Designing a nanobody against a RelE/ParE family toxin

The target is a type II toxin-antitoxin system RelE/ParE family toxin from Pseudomonadota.

Target sequence: MIRSFGDAWTKRLFDDEVVKRFQGIARPAKRKLEGLNAAHRLNDLAVPPSNRLERLQGRLKDFHSIRVNGQWRIIFRWIEGEPHEVQLLDHHR

Starting nanobody, numbered sequentially along the chain: QVQLVESGGGLVQAGGSLRLSCTASGYSISFLVMAWYRQAPGKERELVAAILTKGITYYADSVKGRFTISRDNTKNTVSLQMDSLKPEDTAVYYCNAIDIDEPSFEIRMFWGQGTQVTVSS

Co-folded model of the target and the binder:
Amino acid sequence: MIRSFGDAWTKRLFDDEVVKRFQGIARPAKRKLEGLNAAHRLNDLAVPPSNRLERLQGRLKDFHSIRVNGQWRIIFRWIEGEPHEVQLLDHHR
Amino acid sequence: QVQLVESGGGLVQAGGSLRLSCTASGYSISFLVMAWYRQAPGKERELVAAILTKGITYYADSVKGRFTISRDNTKNTVSLQMDSLKPEDTAVYYCNAIDIDEPSFEIRMFWGQGTQVTVSS
């Protein structure tokens, strides 16, 4: 279950609010957030393979990511079996 | 080490049914994501169905409503019931298991040797 969000816009999207910056990606991003909310082990997020589950490097080395598409991804920390600091990001911005 | 052995493949006429079975040894599947993939000649391997550690299922759009994945943790077995088979379902079907060591983020995938499914028109 998602325990926290890294920004207010991602939380609003998860709560089914309209978020202008996420127009065009809201429905597939919401589906990925629901999958993240339902995960019980990190390997649950390896499916479907299009998630491209990975661990980030550098200053974000404690974060994992799953892709929404080629441009957008969701990053999160995996702490005590639960996602924290969940953020929907434009990979190119 | 996880070893996966598939069974249940064969030749069937269009509209028919087959049930694939995959038995795991060396590790309990209760902690694993289990999946079936398939690969037709000249095509990339694709996910057919998966069942998550707590029983949530996923299906490729091409098989929704026709295929059913299930797991039996007491028999250490995952199954794929395939109904209303079509010639385009012809492929080698592979059992797959996914584990991730959470502290190290080591992803381990285990694969069976595959079982042929051939659907004649």
């Amino acid at each position: 279950m998602i325990r926290s969000f890294g920004d207010a816009w991602t939380k609003r999207l998860f709560d089914d609010e309209v978020v202008k910056r996420f127009q065009g990606i809201a429905r597939p991003a919401k589906r990925k957030l629901e999958g993240l909310n339902a995960a019980h082990r990190l390997n649950d997020l390896a499916v479907p393979p299009s998630n491209r589950l990975e661990r980030l490097q550098g200053r974000l080395k404690d974060f994992h990511s799953i892709r929404v598409n080629g441009q957008w991804r969701i990053i999160f920390r995996w702490i005590e079996g639960e996602p924290h600091e969940v953020q929907l990001l434009d990979h190119h911005r | 080490q996880v070893q996966l052995v598939e069974s249940g493949g064969g030749l069937v006429q269009a509209g028919g049914s087959l049930r694939l079975s995959c038995t795991a040894s060396g590790y309990s599947i209760s902690f694993l994501v289990m999946a079936w993939y398939r690969q037709a000649p000249g095509k990339e391997r694709e996910l057919v169905a998966a069942i998550l550690t707590k029983g949530i299922t996923y299906y490729a759009d091409s098989v929704k409503g026709r295929f059913t994945i299930s797991r039996d943790n007491t028999k250490n077995t995952v199954s794929l019931q395939m109904d209303s088979l079509k010639p385009e379902d012809t492929a080698v079907y592979y059992c797959n298991a996914i584990d991730i060591d959470e502290p190290s983020f080591e992803i381990r995938m285990f694969w069976g040797q595959g079982t042929q499914v051939t659907v004649s028109s």

Every structure and outcome described here is computed, not measured.

What do F31Q and I56A do to the predicted strength of the complex?

Result: They strengthen it, and both enter the parent sequence, the best design so far. In CDR1, Q31 keeps phenylalanine's backbone hydrogen bonds to target R41 and N43 and now also rests against R41. In CDR2, alanine gives up only a glancing contact with target A38. Flexible, polar glutamine may suit the arginine better, but neither replacement is tested alone.

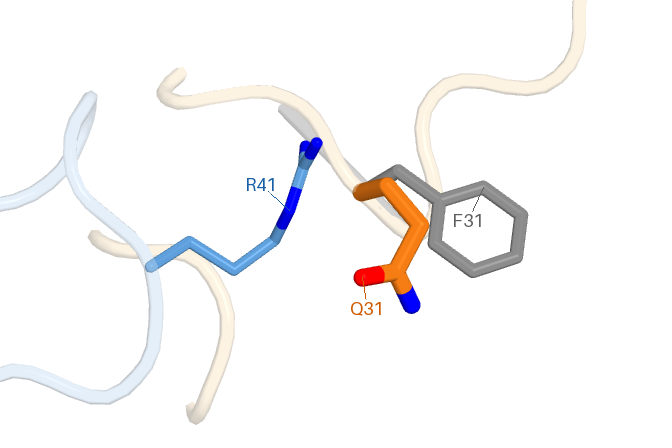
F31Q beside target R41, with the old side chain gray, the new one orange and the target blue. Here and below, any dashes link polar atoms that lie close in one sampled model; some don't hold up in repeat predictions, and the text doesn't count them.

Where does the Y58K, E102Q variant stand relative to the parent sequence?

Result: Far behind in predicted binding. In CDR3, E102 lies against target L42 and W78, hydrogen bonding to W78 and the L42 backbone, whereas glutamine merely grazes target R41. In CDR2, K58 trades tyrosine's packing against target V47 and P48 for a hydrogen bond to the V47 backbone. Losing the charge, the ring or both may be responsible.

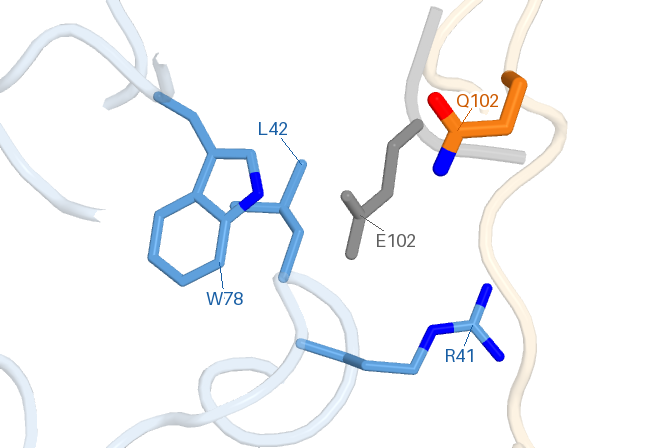
E102Q with target R41, L42 and W78.

Does A50F make this nanobody a weaker binder?

Result: Yes, it is predicted to be much weaker. This CDR2 alanine sits against target V47. Phenylalanine also reaches target P48, but binder Y58 loses that proline and framework L47 loses target P49. The ring probably crowds its neighbours off this nonpolar patch.

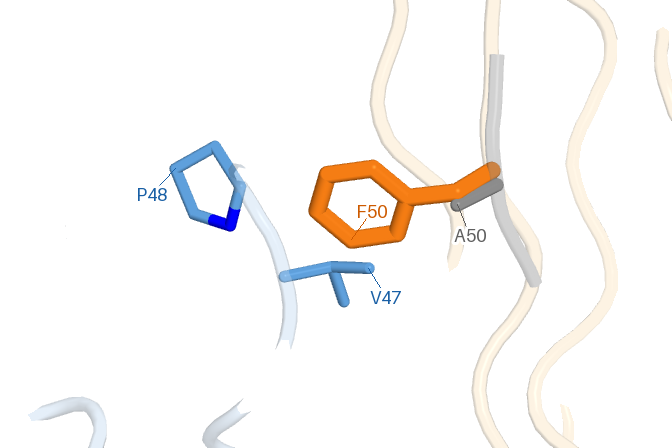
A50F with target V47 and P48.

Gain, loss or no change from L52F with D99T?

Result: A large predicted loss. In CDR2, F52 meets target D44 and V47 as leucine does, but binder L47 and A50 part from target P49 and V47, respectively, perhaps displaced by the ring. In CDR3, neutral T99 cannot keep aspartate's salt bridge to target R41. This variant does not separate the two effects.

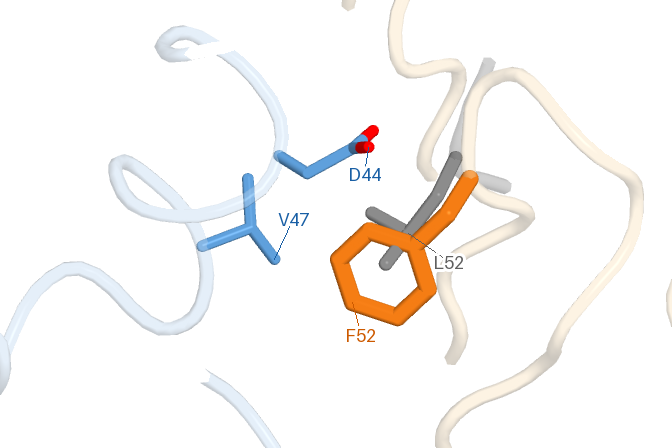
L52F with target D44 and V47.

Is V33H with P103E bad news for binding?

Result: Yes, predicted binding suffers badly. In the parent sequence, V33 of CDR1 rests against target N43, and the backbone of P103 in CDR3 hydrogen bonds to target R55. The variant cannot be placed reliably on the target, so its contacts offer no explanation. Histidine may be too large, or removing proline may loosen the loop.

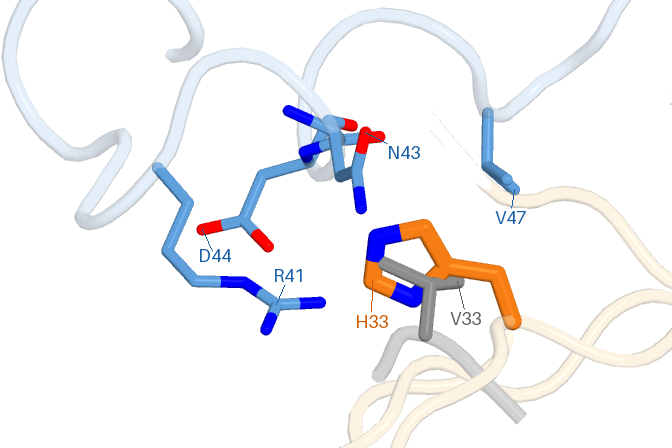
V33H with target R41, N43, D44 and V47.

What do Q31A, L32V and E102W do to the modelled strength of the complex?

Result: They weaken it greatly. A31 loses the backbone hydrogen bonds to target R41 and N43, while its CDR1 neighbour at 32 only brushes N43 either way. Bulky, uncharged W102 finds no lasting contact to replace glutamate's with target L42 and W78. Binder F105 also slips from target L53 and E54, so the damage spans CDR1 and CDR3.

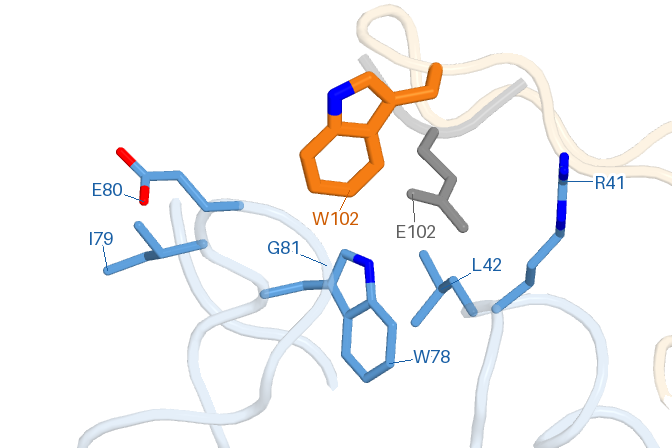
E102W with target R41, L42, W78, I79, E80 and G81.

Where does the M109E variant stand against the parent sequence?

Result: About level in predicted binding, and it is not carried forward. Neither methionine nor glutamate at this CDR3 position engages the target consistently, which probably explains why the added charge matters little.

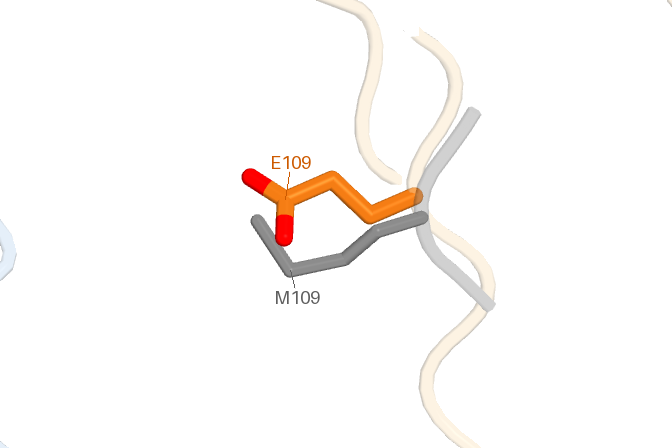
M109E, with no target residue near enough to draw.

Do Y58Q and F105Y make this a weaker binder?

Result: Yes, it is predicted to be weaker. Q58 retains target V47 but loses P48, a natural partner for an aromatic ring. In CDR3, F105 nestles among target L42, L53, E54, R55 and H64, whereas tyrosine loses L53 and E54. Binder E102 also loses its packing. The added hydroxyl may shift the loop, though Y58Q could share the blame.

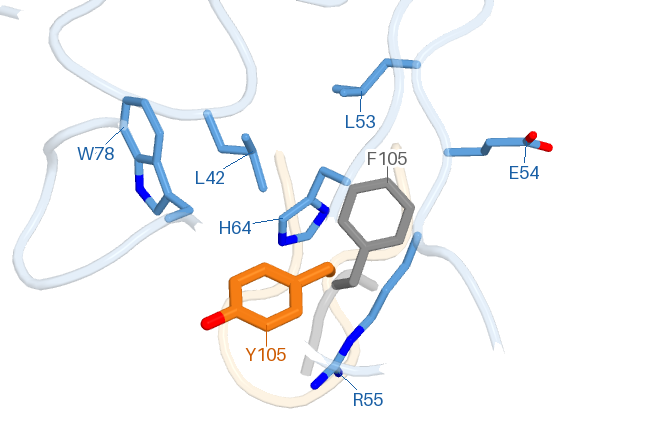
F105Y with target L42, L53, E54, R55, H64 and W78.

Gain, loss or no change from L52M with F105Y?

Result: A large predicted loss. M52 keeps leucine's partners, target D44 and V47, but binder T53 and I98 no longer fit closely against target D44 and A46, respectively. Y105 again misses target L53 and E54. That repetition suggests tyrosine fits poorly, although it is never tested alone.

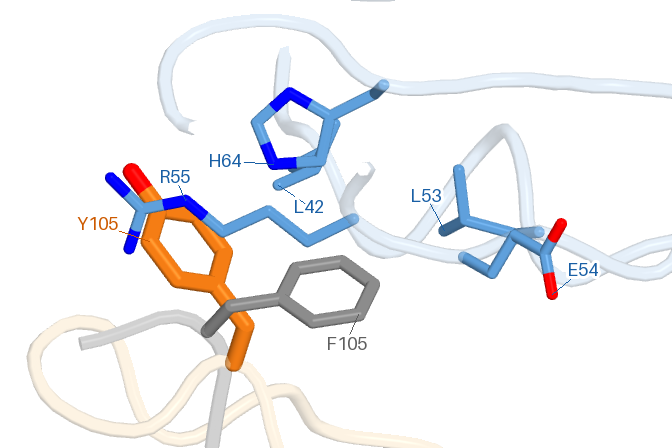
F105Y with target L42, L53, E54, R55 and H64.

Is K54Y bad news for binding?

Result: No, good news: predicted binding rises, and K54Y joins the parent sequence. Lysine at this CDR2 position meets only target H40. Tyrosine keeps that contact and adds the helical target residues A38 and D44. Its broad ring probably helps by covering more surface.

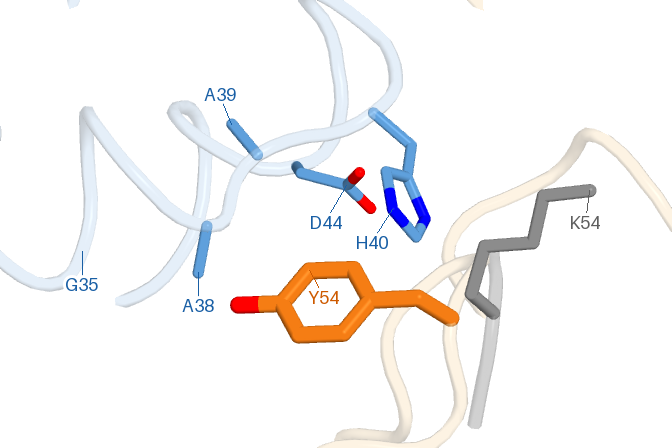
K54Y with target G35, A38, A39, H40 and D44.

What does A50V do to the predicted strength of the complex?

Result: It weakens it. Valine still touches target V47, and binder V33 now does too, but binder L52 and Y58 lose that residue and binder L47 loses target P49. Together with A50F, this suggests that even modest extra bulk here disturbs the surrounding fit.

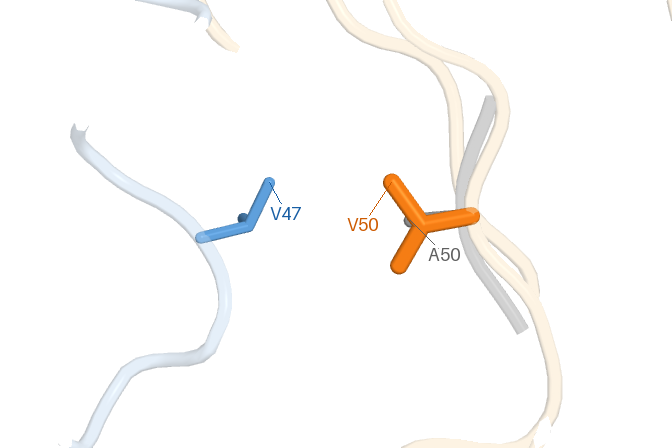
A50V with target V47.

Where does the Y58G, P103R, F105V variant stand relative to the parent sequence?

Result: Far behind in predicted binding. Glycine has no side chain to lay against target V47 and P48, and the small V105 loses target L53 and E54. R103 preserves the backbone hydrogen bond to target R55. The missing aromatic rings are a likely cause, though losing proline's rigidity may contribute.

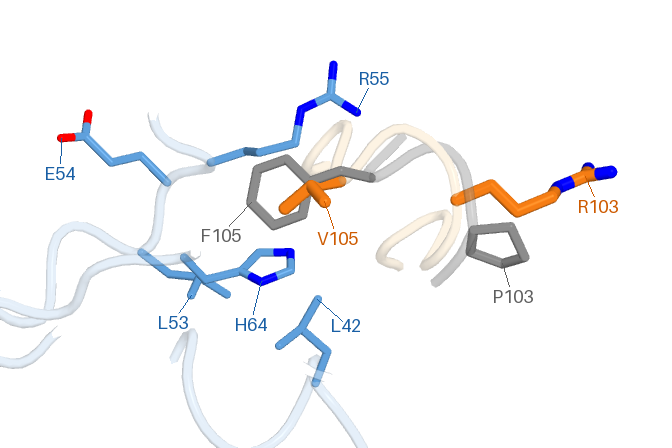
F105V and P103R with target L42, L53, E54, R55 and H64.

Do V33T, Y54K and E106K make this a weaker binder?

Result: No, it is predicted to be stronger, and this becomes the parent sequence. V33 simply leans on target N43. Threonine, similar in size but bearing a hydroxyl, hydrogen bonds to the side chains and backbones of the helical target residues N43 and D44 and also touches target V47. Y54K restores the original lysine, giving up target A38 and D44, while CDR3 position 106 has no stable contact either way. T33 is the likeliest source of the gain, but it is not isolated.

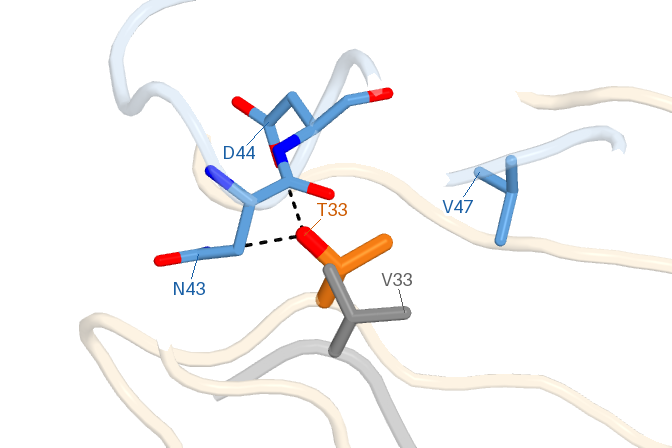
V33T with target N43, D44 and V47.

Gain, loss or no change from D99L?

Result: No notable predicted change, and D99 stays. Leucine only skims target N43, and both binder D99's and E102's salt bridges to target R41 vanish. Those ion pairs apparently add little overall, perhaps because water competes for the charges. This casts suspicion on L52F in the earlier variant with D99T.

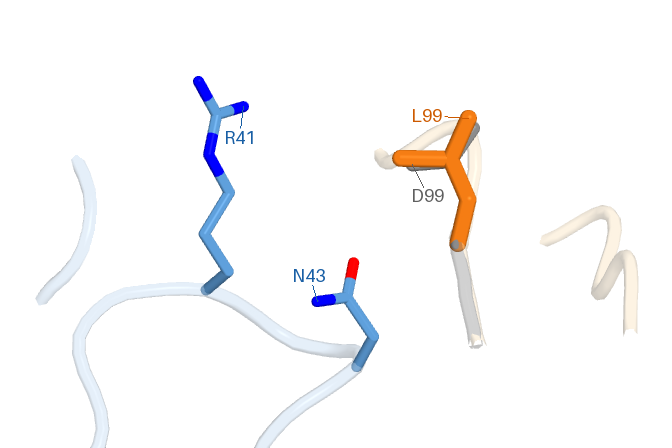
D99L with target R41 and N43.

Is E102Y bad news for binding?

Result: Yes, predicted binding suffers. Tyrosine lies against target L42, H64 and W78 and hydrogen bonds to the W78 backbone. It forfeits glutamate's salt bridge to target R41 and hydrogen bonds to the L42 backbone and W78 side chain, and binder I100 loses its backbone bond to R41. Since D99L sheds the same salt bridge harmlessly, the hydrogen bonds probably matter more.

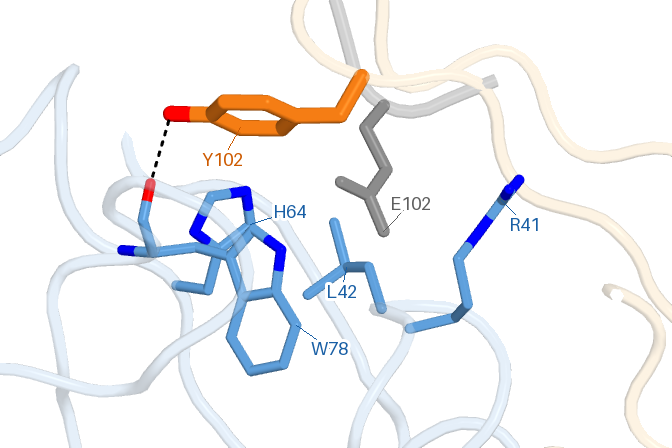
E102Y with target R41, L42, H64 and W78.

What do T33A, D99G and S104T do to the computed strength of the complex?

Result: They weaken it greatly. Lacking a hydroxyl, A33 loses the hydrogen bonds to target N43 and D44. In CDR3, G99 drops the salt bridge to target R41, and T104 loses serine's backbone bond to target R55. The outcome fits an important role for T33, but a changed CDR3 shape could also contribute.

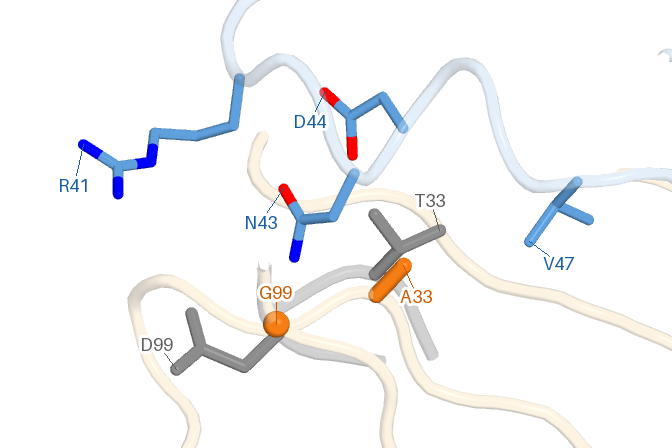
T33A and D99G with target R41, N43, D44 and V47.

Which design comes out best overall?

The one carrying F31Q, V33T, I56A and E106K. It has a confidently modelled interface and is predicted to bind far better than the start.

Final sequence: QVQLVESGGGLVQAGGSLRLSCTASGYSISQLTMAWYRQAPGKERELVAAILTKGATYYADSVKGRFTISRDNTKNTVSLQMDSLKPEDTAVYYCNAIDIDEPSFKIRMFWGQGTQVTVSS

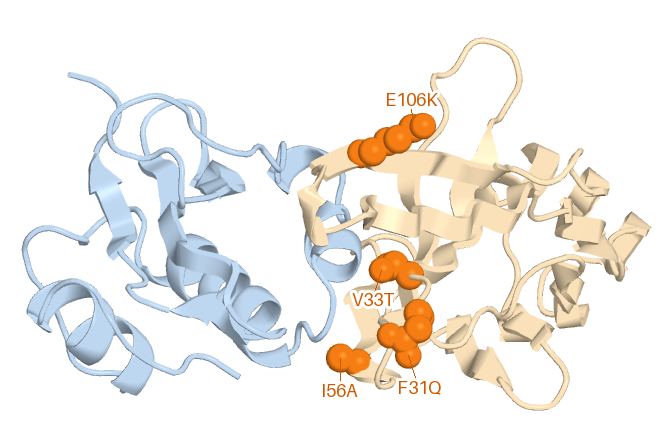
The final complex, with the target pale blue, the binder pale orange and side chains that differ from the start as orange spheres.

What does this target want from a binder?

Along target R41 to D44, the predictions favor hydrogen bonding partners: glutamine at binder position 31, threonines at 33 and 53, and glutamate at 102, which also reaches target W78. Every variant replacing that glutamate fares worse, whereas the salt bridge from binder D99 appears dispensable.

Around target V47 to P49, they favor a close, largely nonpolar fit from binder Y37, L47, A50 and Y58, with leucine nearby at 52. At binder position 105, they favor phenylalanine, which spans target L42, L53 to R55 and H64. Binder position 54 accepts lysine, though tyrosine does better when tested alone and remains untried alongside T33.

The predictions argue most directly against enlarging binder A50 or trading E102 for an aromatic ring. Combined replacements also caution against disturbing binder T33, L52, Y58, P103 or F105. Extra bulk appears to help only where it adds contact without displacing its neighbours.